User: The target is a bacterial BrnT family toxin: MELVFEWDPEKERENIEKHGVDFEAAERIFFDYCRMERYDDDSSEDEDRWQTMGEFDDVLFVVFTERGNAIRIISARIAEPFERRIYYGNSETHGWQRVNP
The starting antibody Fv, numbered sequentially along each chain, is: VH: EVQLQQSGPELVKPGASVKMSCKASGYDFTGYKIHWVKQKPGQGLEWIGFISPENGKSKYNEKFKGKATLTSDKSSSTAYMELSSLTSKDSAVYYCARTLHYYFEMDYWGQGTTLTVSS VL: DVLMTQTPLSLPVSLGDQASISCRSSQSSLLGIANEGLEWYLQKPGQSPKLLIYKVSNRASGVPDRFSGSGSGTDFTLKISRVEAEDLGVYYCFQGFRRKKTFGGGTKLEIK

Predicted structure:
């Protein structure tokens, strides 16, 4: 299946200003074989929002939703130290799950 | 030992409100969400919503917005559900159950509180 | 809204039979999020529901290995390889990876 990505350019601009990460980089982590994901009720106010971590130069933490046939990127940042330890760790914790276990 | 002890049965008249409790013991109350589930006699399970004692945040099944109000008290490790404007359709057993943050396993359930709404 | 459809509604069995219960979700995931929070619960007569299976196929603590869960996408199955008397009751599937958490309608496992 071919993934289609979308985002609001103004949200990307705000994200670059705040976190230094553009959404093209965020898109790339979806092709990381070791990618992790989880569902967070607190992030899901008006729509179902998912969290994912994957490596593209650094480990990135990306929030996304599904809209129709597209993955909509909401925000992206560099993972914090404890998140990186989860990403590189051998066991799934804090709700994180490997896409390819 | 993890336990969720629910308050006793309630017999109420239509139009009234009722507040039932779910007292937690044997674990860190603030580390878990408390879910509430409805079961009408002889029928299936229906998710009402949850309360997160850590931050007081609650979320509801749209069907129960305006009907149910979920709160908690960290000092007593107790979660509460208030049901308002009761009708006979609210007669049911109500369960509380816990889940760890980011997880959805309801691994421990209370014993249930039976609510009967009768004129 | 997500609907969880269970079949059959009633499953009469003889002790020792294999039993199979189906749960279908009305929503699918574009990314093939493989570890959806599909769970199975058993409610025995007069008792609270108890967790049997979480994350599609993982048995909860104390659940015998004659119970197995499987499935992906929108279609999920609970199998009991040899039904015992303590397995009788109503089985519910549950999906938690959505804002609205949803139980299936239930399947009553009962003696012929």
């Amino acid at each position: 299946m071919e993934l289609v990505f979308e985002w609001d350019p103004e949200k990307e601009r705000e994200n670059i200003e705040k976190h230094g990460v553009d959404f093209e980089a965020a898109e790339r982590i979806f092709f990381d074989y070791c990618r992790m994901e989880r569902y967070d009720d607190d992030s899901s106010e008006d729509e179902d929002r998912w969290q994912t971590m994957g490596e593209f130069d650094d480990v990135l933490f990306v929030v996304f939703t599904e809209r129709g046939n597209a993955i909509r990127i909401i925000s992206a940042r560099i993972a914090e130290p404890f998140e990186r330890r989860i990403y590189y760790g051998n066991s799934e914790t804090h709700g994180w799950q490997r896409v390819n276990p | 030992e993890v336990q969720l002890q629910q308050s006793g049965p309630e017999l109420v008249k239509p139009g009234a409100s009722v507040k039932m409790s779910c007292k937690a013991s044997g674990y860190d109350f603030t580390g878990y969400k408390i879910h509430w589930v409805k079961q009408k006699p002889g029928q299936g399970l229906e998710w009402i919503g949850f309360i997160s004692p850590e931050n007081g945040k609650s979320k509801y099944n749209e069907k129960f917005k305006g009907k149910a109000t979920l709160t908690s008290d960290k000092s007593s490790s107790t979660a509460y559900m208030e049901l308002s404007s009761l009708t006979s359709k609210d007669s049911a057993v109500y369960y509380c159950a816990r889940t760890l943050h980011y997880y959805f396993e309801m691994d421990y359930w209370g014993q249930g509180t039976t609510l009967t709404v009768s004129s | 809204d997500v609907l969880m459809t269970q079949t059959p509604l009633s499953l009469p069995v003889s002790l020792g039979d294999q039993a199979s219960i189906s749960c279908r979700s009305s929503q699918s995931s574009l990314l093939g999020i493989a570890n959806e929070g599909l769970e199975w619960y058993l409610q025995k007569p007069g008792q609270s529901p108890k967790l049997l299976i979480y994350k599609v196929s993982n048995r909860a603590s104390g659940v015998p290995d004659r119970f197995s869960g499987s499935g992906s996408g929108t279609d999920f199955t609970l199998k009991i390889s040899r039904v015992e008397a303590e397995d009788l009751g109503v089985y519910y599937c549950f999906q938690g990876f959505r804002r609205k958490k949803t139980f299936g309608g239930g399947t009553k496992l009962e003696i012929k």
All structures and binding effects here are computed rather than measured.

What do L:L31D and L:R99W do?

Expert: Predicted affinity decreases sharply. L:Leu31 in CDR-L1 originally rests against the target's Leu3, Phe30, Phe64 and Ile71, while L:Arg99 in CDR-L3 lies along its acidic Ser44–Asp48 loop. (Residues without H: or L: are the target's.) The variant cannot be placed reliably, so explanations are tentative: aspartate suits hydrophobic surroundings poorly, and tryptophan removes a complementary charge.

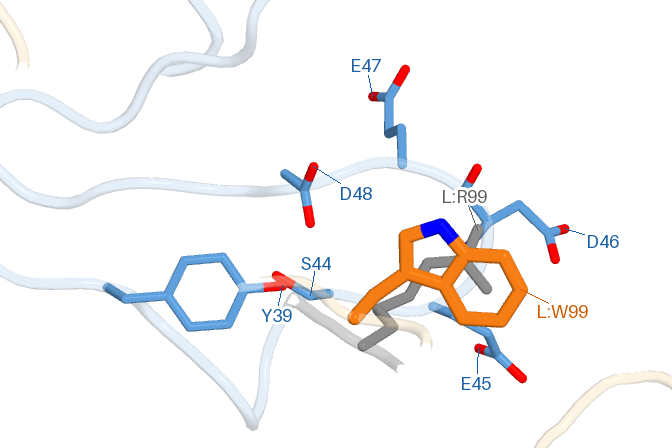
L:R99W beside target Tyr39 and Ser44–Asp48, with the old side chain gray, the new one orange and target residues blue. The close-ups each come from a single predicted structure, whose polar contacts are dashed; the discussion ignores those that don't recur across predictions.

User: What about H:K59R, H:Y102K and H:F104L?

Expert: This design scores below the start. In CDR-H2, H:Arg59 forms a salt bridge with Asp41, replacing the lysine's bridge to Glu45. In CDR-H3, H:Leu104 keeps Tyr39 but loses Asp41. H:Lys102 gains a bridge to Asp42, but puts positive charge near Arg38 where tyrosine made a hydrogen bond, a plausible cost.

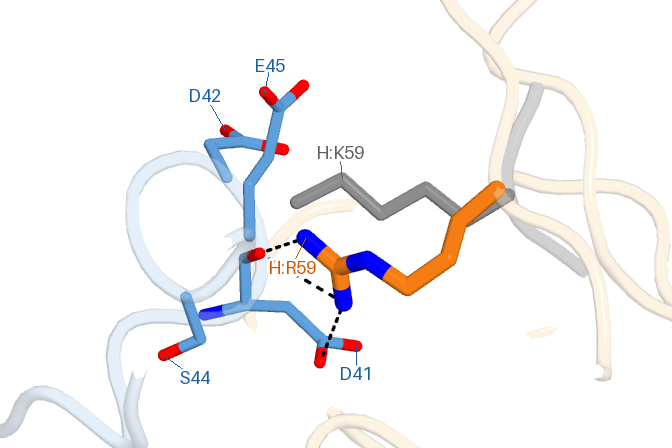
H:K59R with target Asp41, Asp42, Ser44 and Glu45.

User: And H:N55D with L:E36R?

Expert: Predicted affinity increases, and this becomes the working design. In CDR-L1, L:Glu36 had no stable contact, whereas arginine forms a salt bridge with Glu37. That is the likelier benefit, since CDR-H2's H:Asp55 brings a like charge near Asp42, which asparagine only grazed.

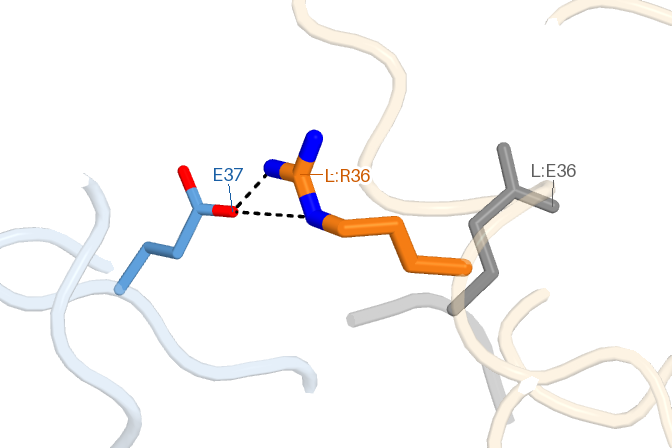
L:E36R with target Glu37.

User: How do H:T99S and H:Y103E fare?

Expert: They come out far behind in the prediction. Neither threonine nor serine at H:99 in CDR-H3 engages the target. H:Tyr103 lies against Gly95 and hydrogen-bonds to its backbone, while glutamate hardly reaches it. Added negative charge may suit this acidic target poorly, though serine could also alter the loop.

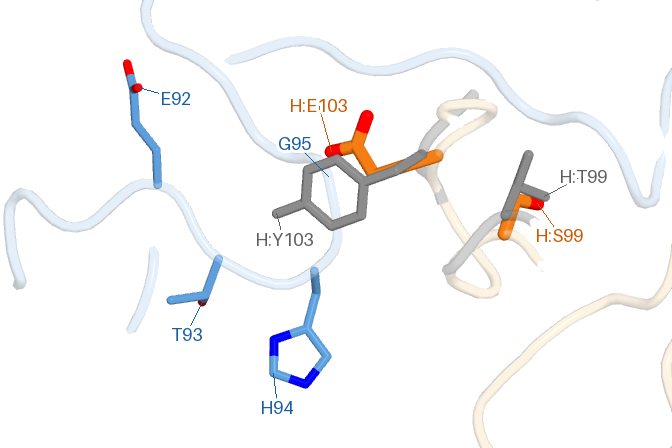
H:Y103E and H:T99S with target Glu92–Gly95.

User: What happens with H:Y102W, L:S29N and L:L31Y?

Expert: Predicted affinity is essentially unchanged. H:Trp102 keeps the tyrosine's contacts and adds Tyr39 and Gln51. In CDR-L1, L:Asn29 loses serine's hydrogen bond to Glu66, and L:Tyr31 retains Leu3 and Ile71 but leaves Phe30 and Phe64. Gains and losses may cancel, and the working design stays.

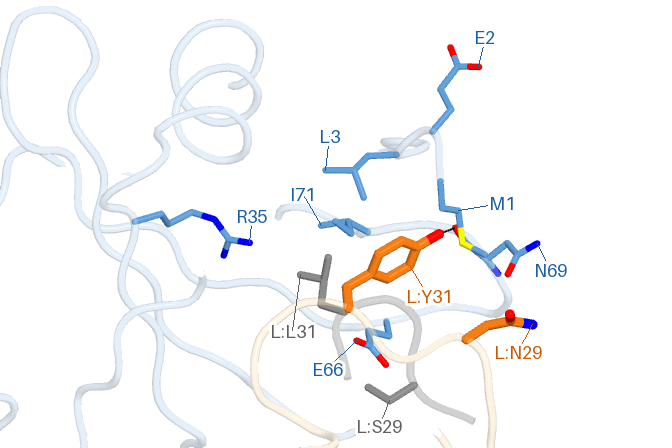
L:L31Y and L:S29N near target Met1, Leu3, Glu66, Asn69 and Ile71.

User: And L:R36Y with L:K101L?

Expert: The pair is computed to be strongly unfavorable. L:Tyr36 hydrogen-bonds to Glu37 and touches Trp50 and Gln97, but cannot keep the salt bridge. In CDR-L3, replacing L:Lys101 removes the bridge to Asp41, and leucine finds no partner. Neutral contacts apparently cannot make up for the lost charge pairing.

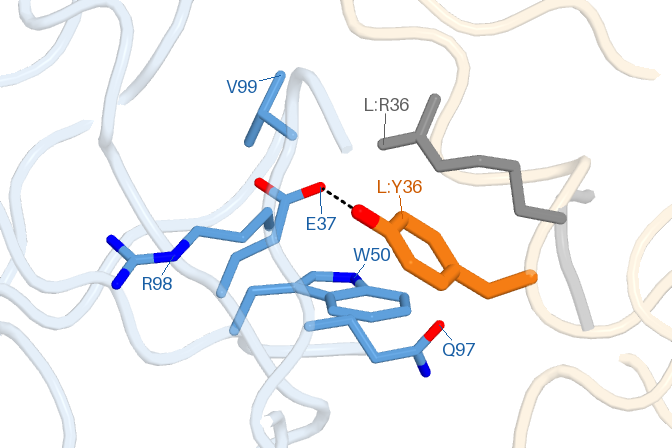
L:R36Y near target Glu37, Trp50 and Gln97.

User: What about H:Y102F, L:L30I and L:I33V?

Expert: The design scores about level with the working design and is not adopted. H:Phe102 still meets Arg38, Asp40 and His94, suggesting the hydroxyl is dispensable. In CDR-L1, L:Ile30 keeps the backbone hydrogen bond to Glu66 and adds Ile71, while L:Val33 preserves contact with Glu37, Trp50 and Phe64.

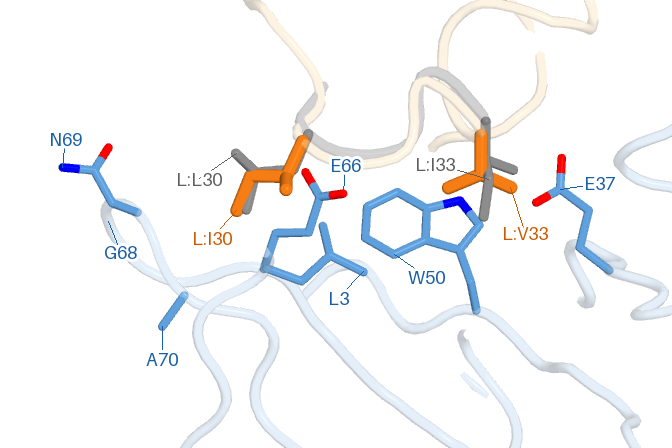
L:L30I and L:I33V near target Glu37, Trp50, Glu66 and Asn69.

User: How do H:K59R, L:A34V and L:R98D compare?

Expert: Predicted affinity is much lower. H:Arg59 keeps the backbone hydrogen bonds to Asp41 and Ser44 but loses the Glu45 salt bridge. L:Val34 in CDR-L1 meets Trp50 more fully than alanine. In CDR-L3, L:Asp98 replaces arginine's bridge to Asp48 with a negative charge among acids, probably a major cost.

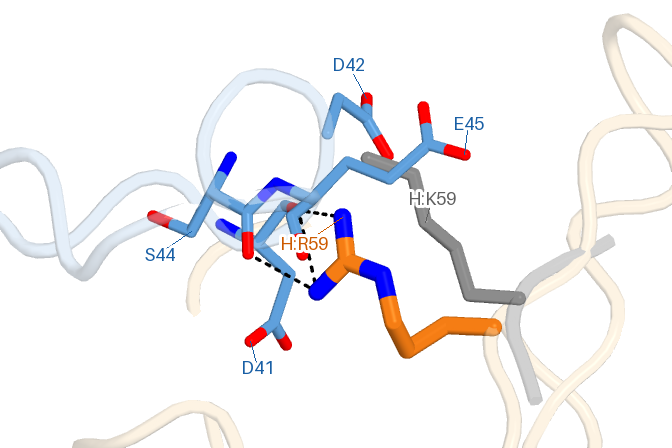
H:K59R with target Asp41, Asp42, Ser44 and Glu45.

User: What do H:K59D, L:R36G and L:G96A do?

Expert: They score far below the working design. H:Asp59 loses the lysine's hydrogen bonds and Glu45 bridge, and L:Gly36 loses the Glu37 bridge. L:Ala96 in CDR-L3 gives up glycine's faint contact with Tyr39. Making the binder less positive opposite these acids is a likely cause.

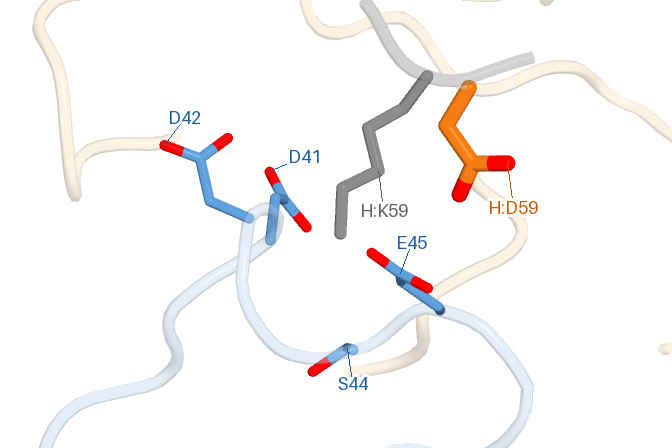
H:K59D with target Asp41, Asp42, Ser44 and Glu45.

User: And H:K59D with L:R98K?

Expert: This comes out behind in the prediction. L:Lys98 preserves the Asp48 salt bridge, while H:Asp59 makes no lasting contact and L:Arg99 loses Asp46 and Glu47. Suspicion falls on the aspartate, which the acidic loop would be expected to repel.

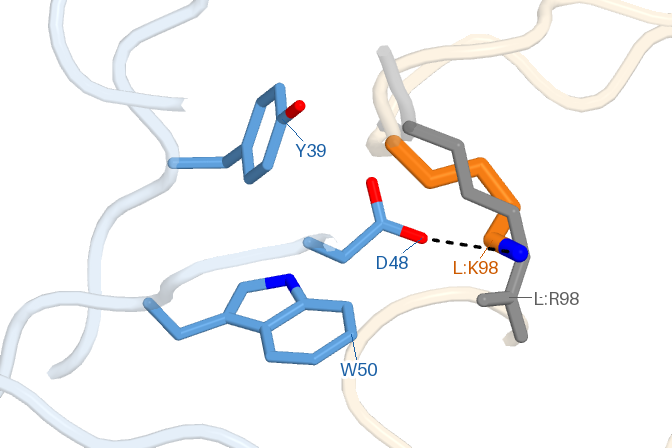
L:R98K with target Tyr39, Asp48 and Trp50.

User: What about H:Y102W, L:F97W and L:R98Y?

Expert: Predicted affinity decreases. H:Trp102 adds Gln51, and L:Trp97 in CDR-L3 extends beyond Tyr39 to Arg38, Trp50 and Gln97. L:Tyr98 touches Asp48 and Trp50 without a salt bridge, and L:Ser29 loses its bond to Glu66. The extra bulk may disturb the fit despite the broader contact.

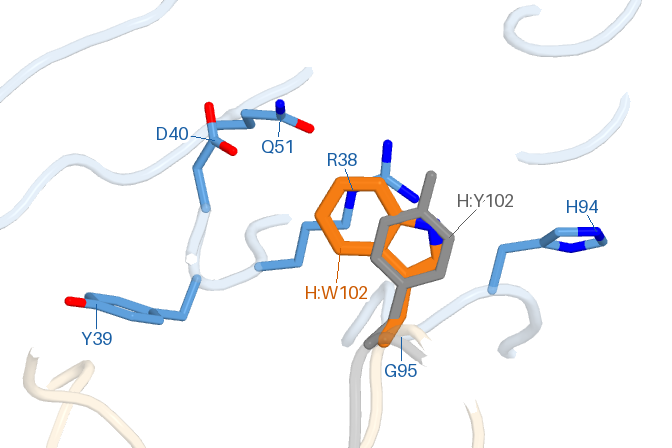
H:Y102W near target Arg38, Asp40, Gln51 and His94.

User: How do H:Y103W and L:G96I fare?

Expert: They are computed to be highly unfavorable. Both enlarge residues near the target, H:Tyr103 at Gly95 and L:Gly96 at Tyr39. Crowding is possible, but the modelled binding arrangement is too uncertain to tell.

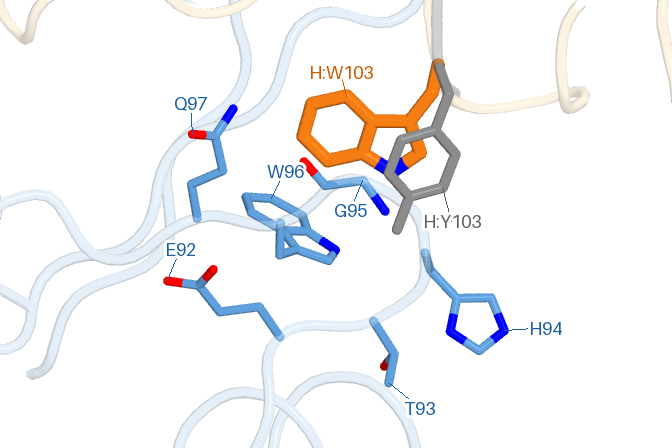
H:Y103W laid onto the working design's pose, beside target Glu92–Gln97.

User: And H:Y102G with L:L31I?

Expert: Predicted affinity decreases greatly. Glycine removes the ring lying against Arg38, Asp40 and His94, and neighboring H:Tyr103 loses its hydrogen bond to Gly95. L:Ile31 keeps Phe64 and gains Trp50, but loses Leu3, Phe30, Ile71 and the backbone bond to Glu66. Either substitution could be responsible.

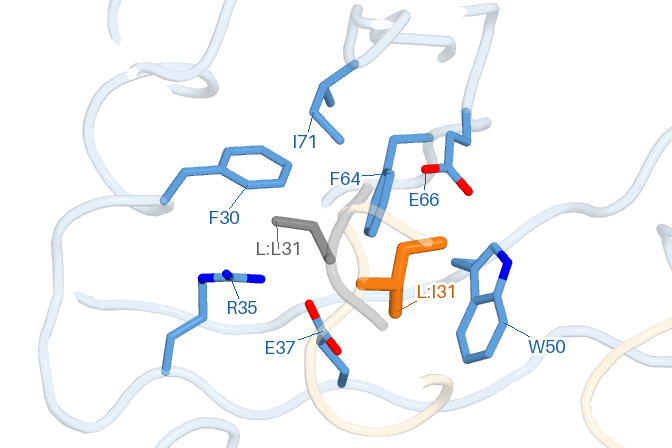
L:L31I near target Phe30, Trp50, Phe64, Glu66 and Ile71.

User: What happens with L:L30I, L:G32P and L:I33V?

Expert: The design comes out ahead in the prediction and becomes the working design. L:Pro32 touches Val99, where glycine had no partner. L:Ile30 keeps Glu66 and Asn69, and L:Val33 trades Phe64 for Gln97 and a backbone hydrogen bond to Glu37, although L:Arg98 loses its Asp48 bridge. L:L30I and L:I33V made little difference alongside H:Y102F, so proline probably drives the gain, perhaps by stiffening CDR-L1.

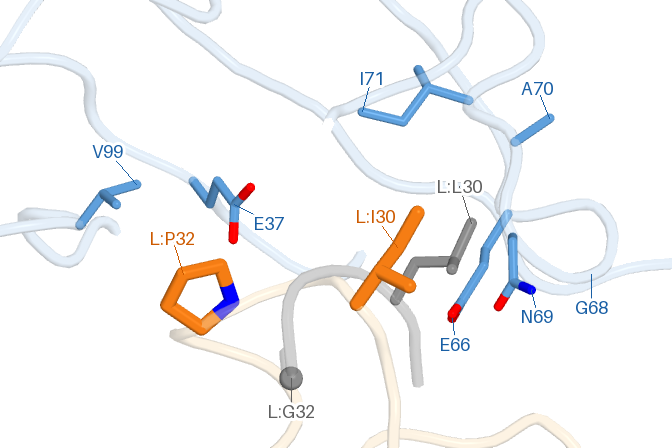
L:L30I and L:G32P near target Glu66, Asn69 and Val99.

User: What about H:F50M and L:F97M?

Expert: Predicted affinity is higher, so both enter the working design. H:Met50 in CDR-H2 contacts Asp41, and L:Met97 contacts Tyr39 and Trp50, just as the phenylalanines did. H:Lys33 in CDR-H1 even loses its Asp41 bridge. The contacts do not explain the gain, though flexible methionines may fit more comfortably.

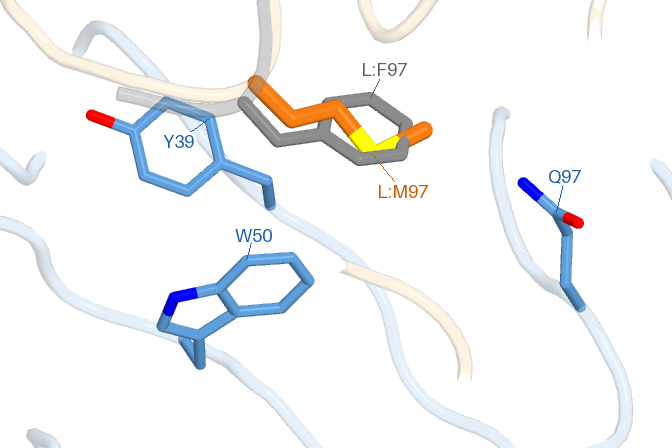
L:F97M with target Tyr39, Trp50 and Gln97.

User: And H:Y103T with L:R98M?

Expert: Predicted affinity holds about steady, and the working design stays. Threonine loses tyrosine's contacts with His94 and Gly95, while L:Met98, like the arginine here, only brushes the target. New salt bridges from H:Lys33 to Asp41 and L:Arg99 to Asp48 may compensate.

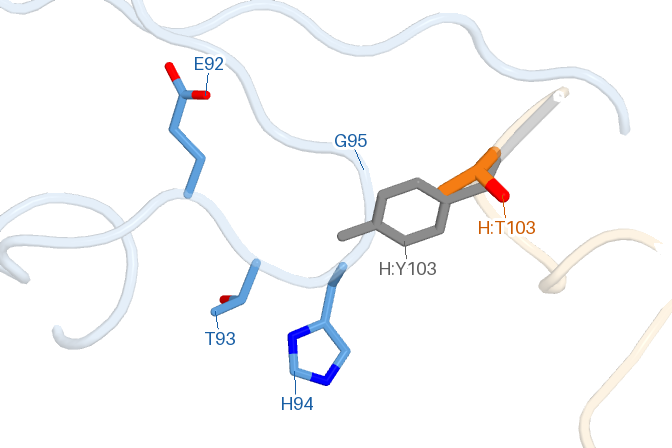
H:Y103T with target Glu92–Gly95.

User: How do H:K59I and L:S29T compare?

Expert: They score about the same and are not kept. L:Thr29 preserves the hydrogen bond to Glu66. H:Ile59 rests against Asp41, giving up lysine's hydrogen bonds and Glu45 bridge. This position thus seems to tolerate a neutral side chain better than an acidic one.

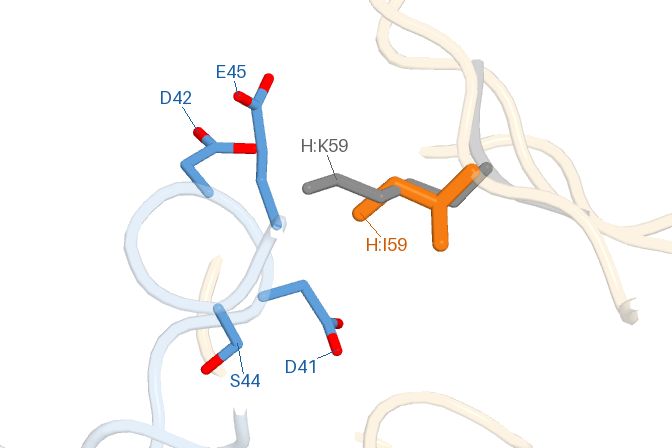
H:K59I with target Asp41, Asp42, Ser44 and Glu45.

User: Which design is best overall?

Expert: The one carrying H:F50M, H:N55D, L:L30I, L:G32P, L:I33V, L:E36R and L:F97M. Its predicted affinity is far higher than the start's, and its interface is confidently modelled: VH: EVQLQQSGPELVKPGASVKMSCKASGYDFTGYKIHWVKQKPGQGLEWIGMISPEDGKSKYNEKFKGKATLTSDKSSSTAYMELSSLTSKDSAVYYCARTLHYYFEMDYWGQGTTLTVSS VL: DVLMTQTPLSLPVSLGDQASISCRSSQSSILPVANRGLEWYLQKPGQSPKLLIYKVSNRASGVPDRFSGSGSGTDFTLKISRVEAEDLGVYYCFQGMRRKKTFGGGTKLEIK

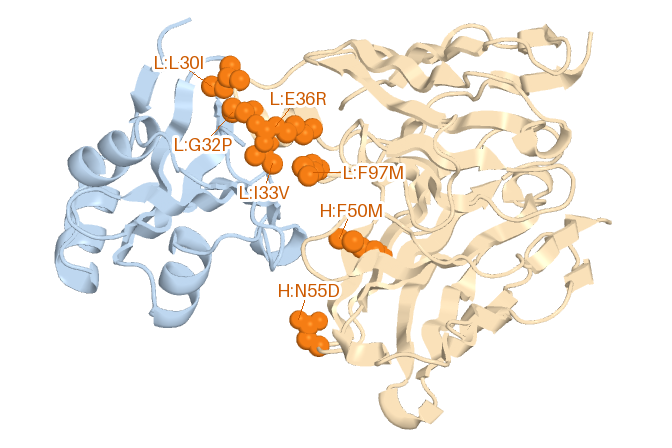
The final complex, with the target pale blue, the binder pale orange and side chains differing from the start as orange spheres.

User: What does this target want from a binder?

Expert: The predictions favor positive charge facing its acidic stretch: H:Lys33 at Asp42, L:Lys101 at Asp41, L:Arg99 along Ser44–Asp48, and H:Lys59 at Glu45, though isoleucine is tolerated there. They also favor L:Arg36, which first pairs with Glu37 but finally hydrogen-bonds to the target's backbone at Arg98 and Val99.

Elsewhere they favor an aromatic ring at H:102 against Arg38 and His94, methionines at H:50 and L:97, and a largely hydrophobic CDR-L1, with L:Leu31 against Trp50 and Phe64, L:Pro32 against Val99, and L:Ile30's backbone bonded to Glu66.

They argue against acids at H:59, H:103, L:31 and L:98, removing the H:102 ring, and enlarging H:103 and L:96 together. Every substitution comes in combination, so these individual preferences remain inferences.